Biochemist: The target is an acyl carrier protein from Streptosporangiaceae: MAEARPTKEDIRREVLEYLAEFTRTPQVLDAPHDVLLSDCGLDSFATFEFVLGLEPRFGIVIDDKHFNARLLRSVDGVVEMVATVHGQAGSGPDRPEPRG

The starting nanobody, numbered sequentially along the chain, is: QVQLQESGGGLVQAGGSLRLSCAASGTIFSTIAMGWYRQAPGKQREWVAGISSGGLTFYADFVKGRFTISRDNAKNTVFLQMNSLKPEDTAVYYCNRVTRRSLEGDAPWGKGTQVTVSS

Predicted starting complex, target first:
Amino acid sequence: MAEARPTKEDIRREVLEYLAEFTRTPQVLDAPHDVLLSDCGLDSFATFEFVLGLEPRFGIVIDDKHFNARLLRSVDGVVEMVATVHGQAGSGPDRPEPRG
Amino acid sequence: QVQLQESGGGLVQAGGSLRLSCAASGTIFSTIAMGWYRQAPGKQREWVAGISSGGLTFYADFVKGRFTISRDNAKNTVFLQMNSLKPEDTAVYYCNRVTRRSLEGDAPWGKGTQVTVSS
């Protein structure tokens, strides 16, 4: 089903729901958009585990072309990553058609 | 059912480099996340680095940019490039798959590869 692209707001809601579930901390649902994952109690390994769980939830494969652990410090960063990967899965950049 | 074979360890001077390899078999390698772990004598095994199926990498804080994990899905192989090695990096290094919250008991461990860093 390639047509189902969630909005950033849909992505944020699901990321926060998952993070609250992952940390067993419902207060995460009310966190500011720029909350750090470390402030939610995730160390580097737990952050890796959290990001791995996003792939099946969003039907995506996350690659290293545009992302690294530094970019995934916050909920905002995770939301941006997911939104970008979803956009790439559905299209490439437009380019002028060559003659011929 | 994954089988794991680590290689590339050895004795190296502090400041030196090693490249570890991990051959994996028995599963669809391209769909699983892989990690490197290490265990020094008398210590618990600790995670060093991880790589998603799509190549996104994460590192333990003590790595501080010195190690690089990579994968070659066509060869079912994970690598750990280790630079600027320190005596505290001395350990047996293991690779394994990584799954959410089930790490400790879910997969068999290989024999590992010994890394010894002399001062």

Where do they meet?

Structural biologist: On a helical target face bearing Phe45, Phe48, Val51 and Leu52, beside a loop running from Ile62 through Asp63 and Asp64 to Phe67. The nanobody uses its CDRs and framework, including Trp47. Every structure and outcome here is a computed prediction, with no assay behind it.

Biochemist: Binder Gly54, in CDR2, grazes target residues Val61 to Asp64. Would dropping Gly54 to Arg mean missing a better binder?

Structural biologist: No, predicted binding declines. No reliable pose emerges, but a side chain may crowd that loop.

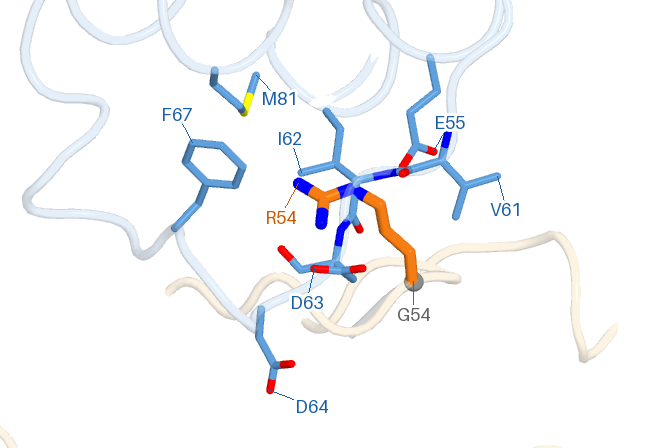
Gly54 to Arg laid onto the earlier pose near target Val61 to Asp64, with the old side chain gray, the new one orange and target residues blue. Only one of the repeated predictions is pictured each time, with dashes for its possible hydrogen bonds; the discussion ignores those that don't recur across predictions.

Biochemist: Binder Met34, in CDR1, brushes target Phe48. Should Met34 to Asp go forward?

Structural biologist: No, it seems to undermine modelled binding severely, leaving the pose uncertain. This position usually faces the nanobody's core, where a charge could disturb the fold.

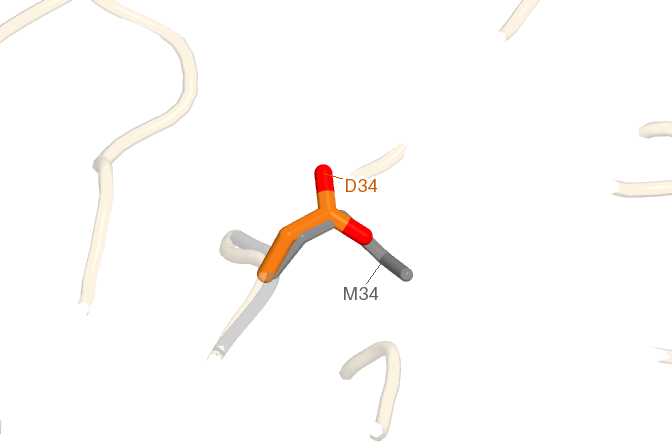
Met34 to Asp laid onto the earlier pose, with no target residue close enough to draw.

Biochemist: Back at binder Gly54, beside the target loop, is Gly54 to Ile expected to enhance or reduce affinity?

Structural biologist: To reduce it sharply, with no dependable pose. A branched side chain probably fits that space poorly.

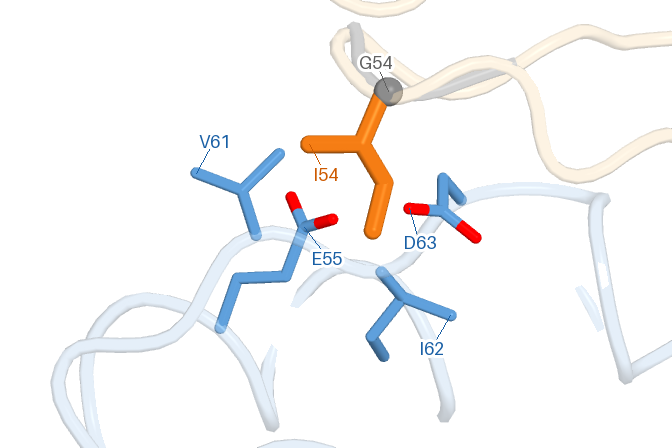
Gly54 to Ile laid onto the earlier pose, near target Glu55, Val61, Ile62 and Asp63.

Biochemist: Binder Leu56, in CDR2, rests against target Phe67 and Asn68. Gain, loss or no change from Leu56 to Arg?

Structural biologist: A large predicted loss. The pose is unresolved, though charge plausibly suits Phe67 less than leucine does.

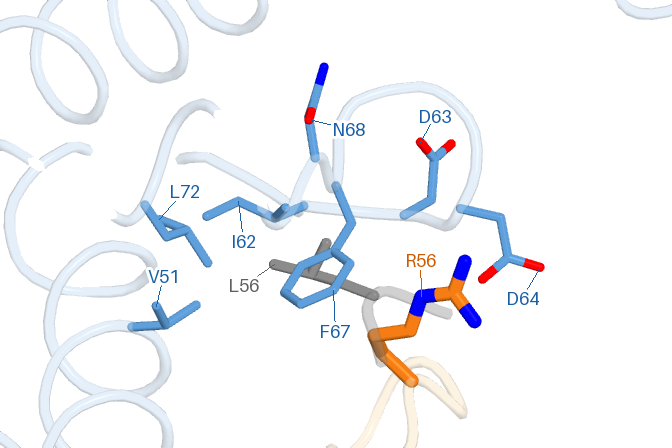
Leu56 to Arg, with target Val51, Ile62, Phe67 and Asn68.

Biochemist: Binder Phe58, in CDR2, contacts target Thr47, Phe48, Val51, Ala69 and Leu72. Would Phe58 to Ile be preferred over the running best?

Structural biologist: No, the starting design is predicted to bind far better. The variant has no trustworthy pose; isoleucine may be too short or rigid for this patch.

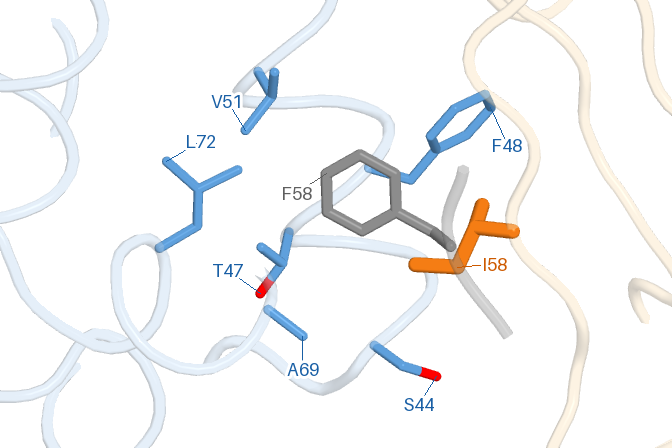
Phe58 to Ile, with target Thr47, Phe48, Val51, Ala69 and Leu72.

Biochemist: On that same patch, would dropping Phe58 to Met mean missing a better binder?

Structural biologist: Yes, it is predicted to bind better and becomes the running best. Met58 keeps target Thr47, Phe48 and Leu72 but gives up Val51 and Ala69. A flexible, unbranched chain may simply fit more comfortably.

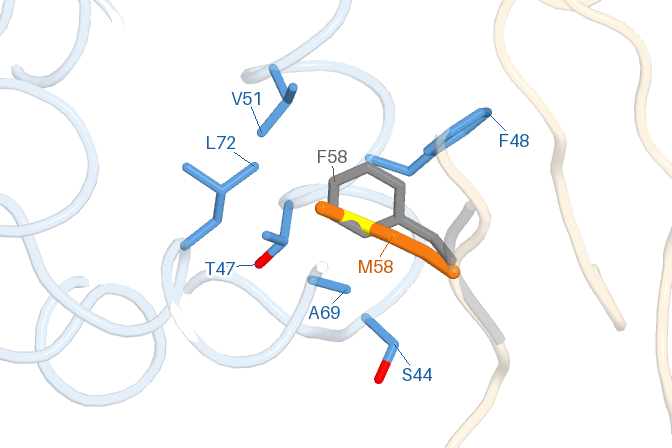
Phe58 to Met, with target Thr47, Phe48, Val51 and Leu72.

Biochemist: Binder Val98, in CDR3, lies against target Phe48 and Leu52. Should Val98 to Met go forward?

Structural biologist: No, it seems to weaken modelled binding. Met98 trades target Leu52 for Phe45, while binder Leu56 reaches Phe48. Uncovering Leu52 may be the cost.

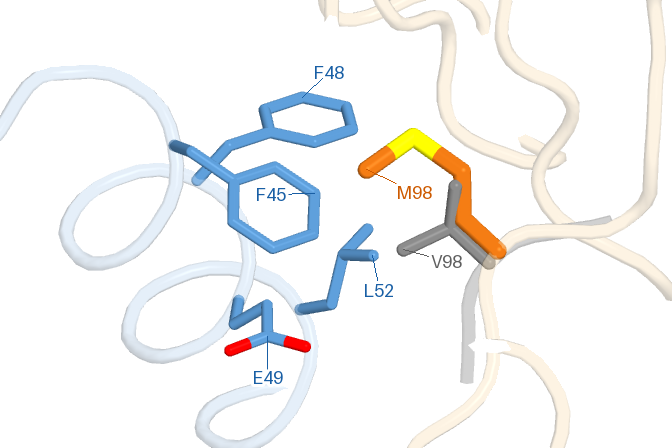
Val98 to Met, with target Phe45, Phe48, Glu49 and Leu52.

Biochemist: Binder Glu104, in CDR3, has no lasting target contact. Is Glu104 to Arg expected to enhance or reduce affinity?

Structural biologist: Neither, so Glu104 stays. Arg104 forms a salt bridge with target Glu49, but an exposed ion pair may barely repay the water it displaces.

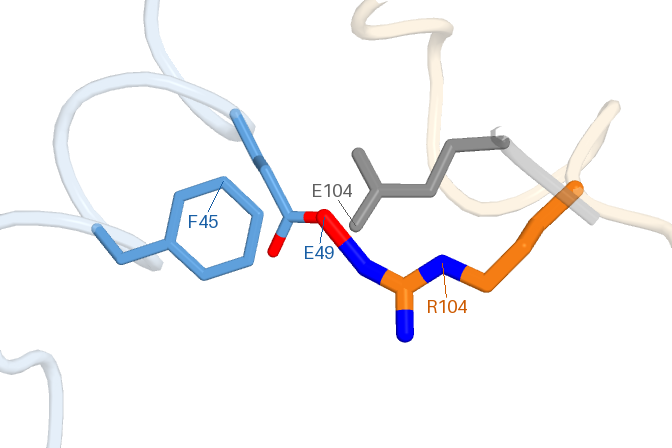
Glu104 to Arg, with target Phe45 and Glu49.

Biochemist: Binder Ile51, in CDR2, skims target Phe48, and CDR3's Arg100 now rests on target Gly53. Gain, loss or no change from Ile51 to Thr with Arg100 to Phe?

Structural biologist: No predicted change, so neither is kept. Both positions retain their contacts. Binder Gly55 and Thr57 gain hydrogen bonds to target Asp64, and binder Leu56 meets Val51, without evident benefit.

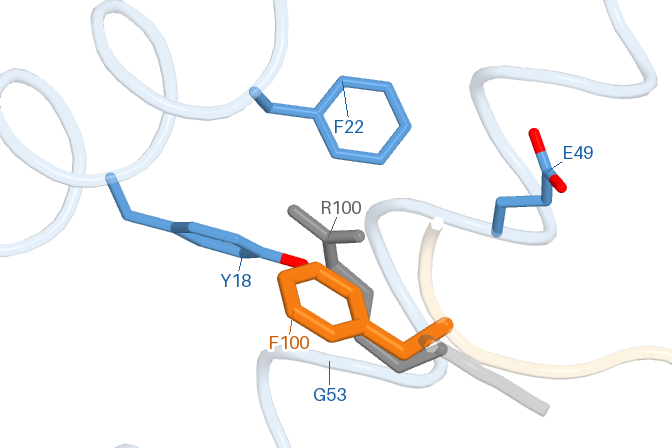
Arg100 to Phe, with target Tyr18, Phe22, Glu49 and Gly53.

Biochemist: Binder Gly54 still grazes the target loop. With Met58 present, would Gly54 to Arg be preferred?

Structural biologist: No, the running best is predicted to bind better. Arg54 contacts target Val61 without pairing with either aspartate. Binder Arg100 gains a salt bridge to target Glu49, and binder Leu103 meets Phe45, but crowding at the loop perhaps outweighs that.

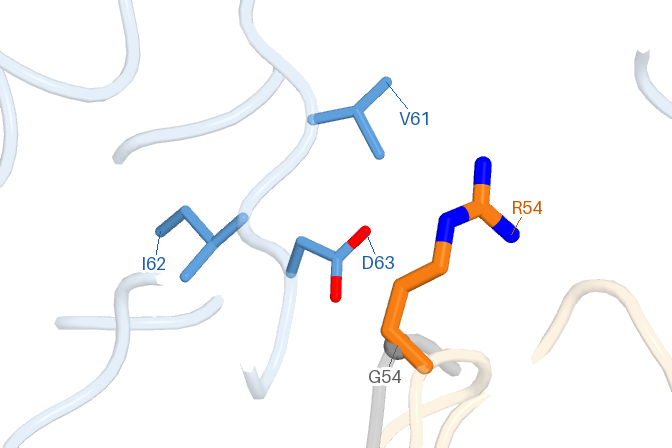
Gly54 to Arg, with target Val61, Ile62 and Asp63.

Biochemist: Binder Gly55, in CDR2, lightly touches target Asp64. Would dropping Gly55 to Pro mean missing a better binder?

Structural biologist: No, predicted binding is about the same, so glycine stays. Pro55's backbone and binder Thr57 hydrogen-bond to target Asp64, and binder Leu56 gains packing, but binder Asp61 loses its bond to target Ser44. These may cancel.

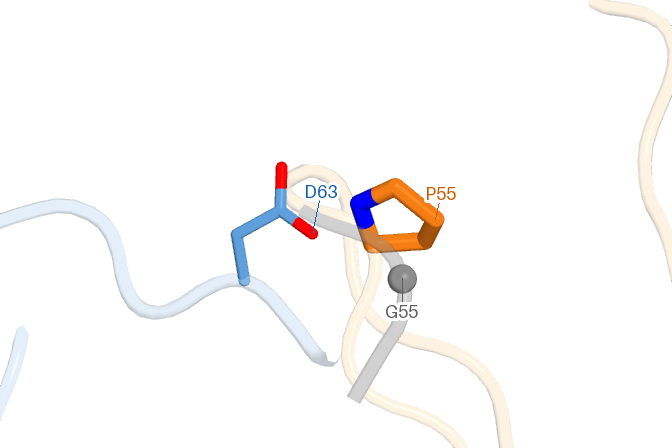
Gly55 to Pro, with target Asp63.

Biochemist: Should Val98 to Arg go forward, replacing the binder's valine against target Phe48 and Leu52?

Structural biologist: No, modelled binding falls steeply. Arg98 keeps both contacts and adds a salt bridge to target Glu49. Burying charge among hydrophobic residues probably costs more than the bridge returns.

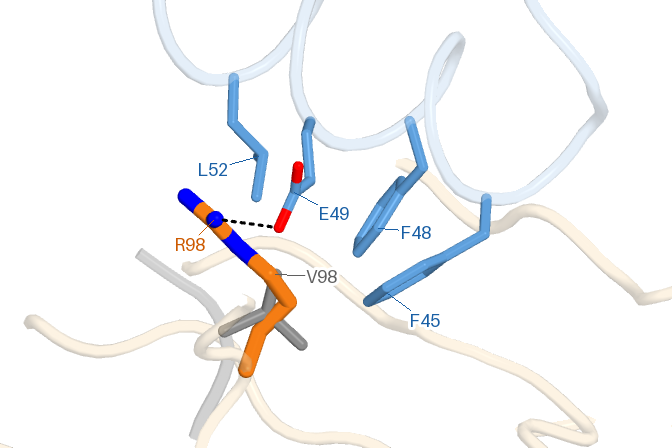
Val98 to Arg, with target Phe45, Phe48, Glu49 and Leu52.

Biochemist: Binder Ile51 skims target Phe48, and binder Leu56 contacts target Phe67. Is Ile51 to Ser with Leu56 to Ser expected to enhance or reduce affinity?

Structural biologist: To reduce it. Ser51 still skims Phe48, while Ser56 keeps Phe67 and hydrogen-bonds to the backbone of target Asp63 and Asp64. Lost hydrophobic bulk could explain it, at either position.

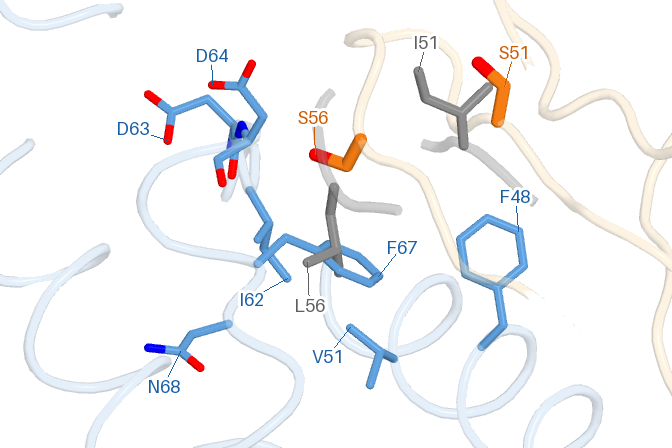
Leu56 to Ser and Ile51 to Ser, with target Phe48, Asp63, Asp64 and Phe67.

Biochemist: Binder Leu56 sits on target Phe67, while CDR3's Ser102 has no persistent contact. Gain, loss or no change from Leu56 to Trp with Ser102 to Gly?

Structural biologist: A predicted gain, and both enter the running best. Trp56 spans target Phe48, Val51, Leu52, Ile62 and Phe67, hydrogen-bonding to Glu55 and the Ile62 backbone. Binder Val98 also reaches target Phe45, though binder Asp61 loses its bond to Ser44. The indole plausibly fills a hydrophobic hollow, but Gly102, while making no steady contact, could help by loosening CDR3, so the credit cannot be divided.

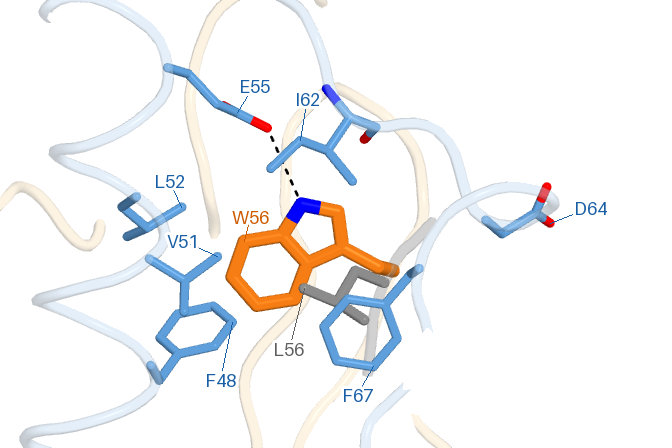
Leu56 to Trp, with target Phe48, Val51, Leu52, Glu55, Ile62 and Phe67.

Biochemist: Binder Val98 now touches target Phe45, Phe48 and Leu52. Would Val98 to Met be preferred here?

Structural biologist: Yes, it is predicted to bind better and joins the running best. Met98 again takes Phe45 and Phe48 and leaves Leu52. This time binder Trp56 covers Leu52, and binder Arg100 moves onto target Leu52 and Pro56, which may explain the reversal.

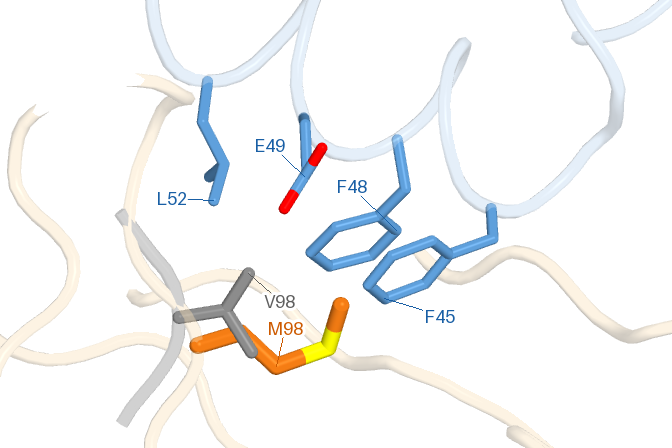
Val98 to Met, with target Phe45, Phe48, Glu49 and Leu52.

Biochemist: Binder Thr57, in CDR2, just brushes target Phe67. Would dropping Thr57 to Val mean missing a better binder?

Structural biologist: No, predicted binding is similar, so threonine stays. Val57 is equally peripheral, suggesting the hydroxyl matters little.

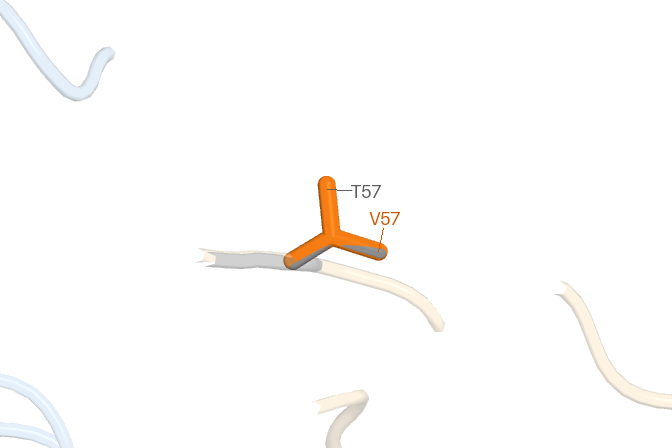
Thr57 to Val, with no target residue close enough to draw.

Biochemist: In CDR2, binder Ser52 grazes target Phe48, Leu52 and Ile62, and binder Tyr59's backbone hydrogen-bonds to target Ser44. Should Ser52 to Asn with Tyr59 to Phe go forward?

Structural biologist: No, modelled binding drops sharply and the pose becomes uncertain. Asparagine may crowd that hydrophobic area, and phenylalanine could still make the backbone bond, but neither change appears alone.

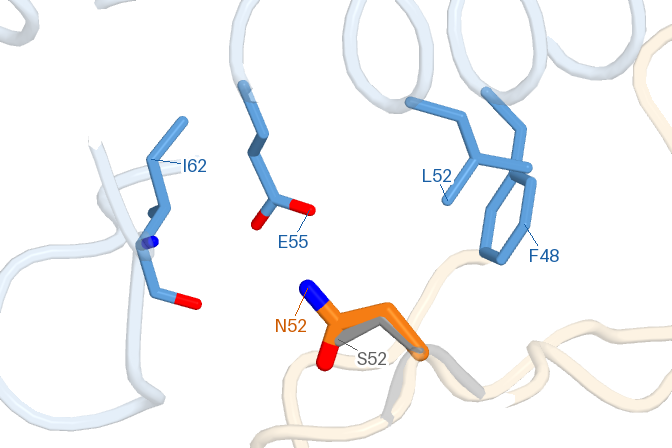
Ser52 to Asn laid onto the earlier pose, near target Phe48, Leu52, Glu55 and Ile62.

Biochemist: Which design is best overall?

Structural biologist: The one carrying Phe58 to Met, Leu56 to Trp, Ser102 to Gly and Val98 to Met. Its interface is modelled with confidence, and it is predicted to bind far better than the start: QVQLQESGGGLVQAGGSLRLSCAASGTIFSTIAMGWYRQAPGKQREWVAGISSGGWTMYADFVKGRFTISRDNAKNTVFLQMNSLKPEDTAVYYCNRMTRRGLEGDAPWGKGTQVTVSS

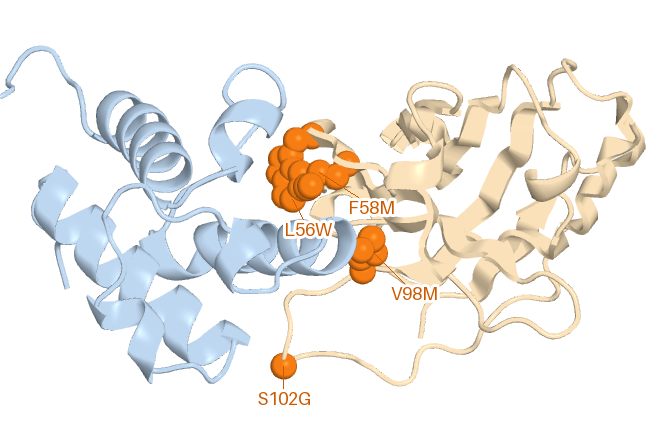
The whole final complex, with the target pale blue, the binder pale orange and side chains that differ from the start as orange spheres.

Biochemist: So what does this target want?

Structural biologist: The predictions favor hydrophobic coverage around target Phe48, supplied by binder Ala33, Trp47, Trp56, Met58 and Met98. Position 56 appears to suit a large aromatic reaching Ile62 and Phe67, and position 58 a flexible hydrophobic chain. Methionine at 98 is favored only alongside Trp56 and Gly102. Around the edge, the backbones of binder Gly54 and Tyr59 bond to target Asp64 and Ser44, and binder Arg101 engages target Phe22 and Glu49.

They disfavor bulk at binder position 54, isoleucine at 58, charge at 34, 56 or 98, serines at both 51 and 56, and Asn52 combined with Phe59. Extra salt bridges to target Glu49 or hydrogen bonds to Asp64 do not in themselves improve predicted binding.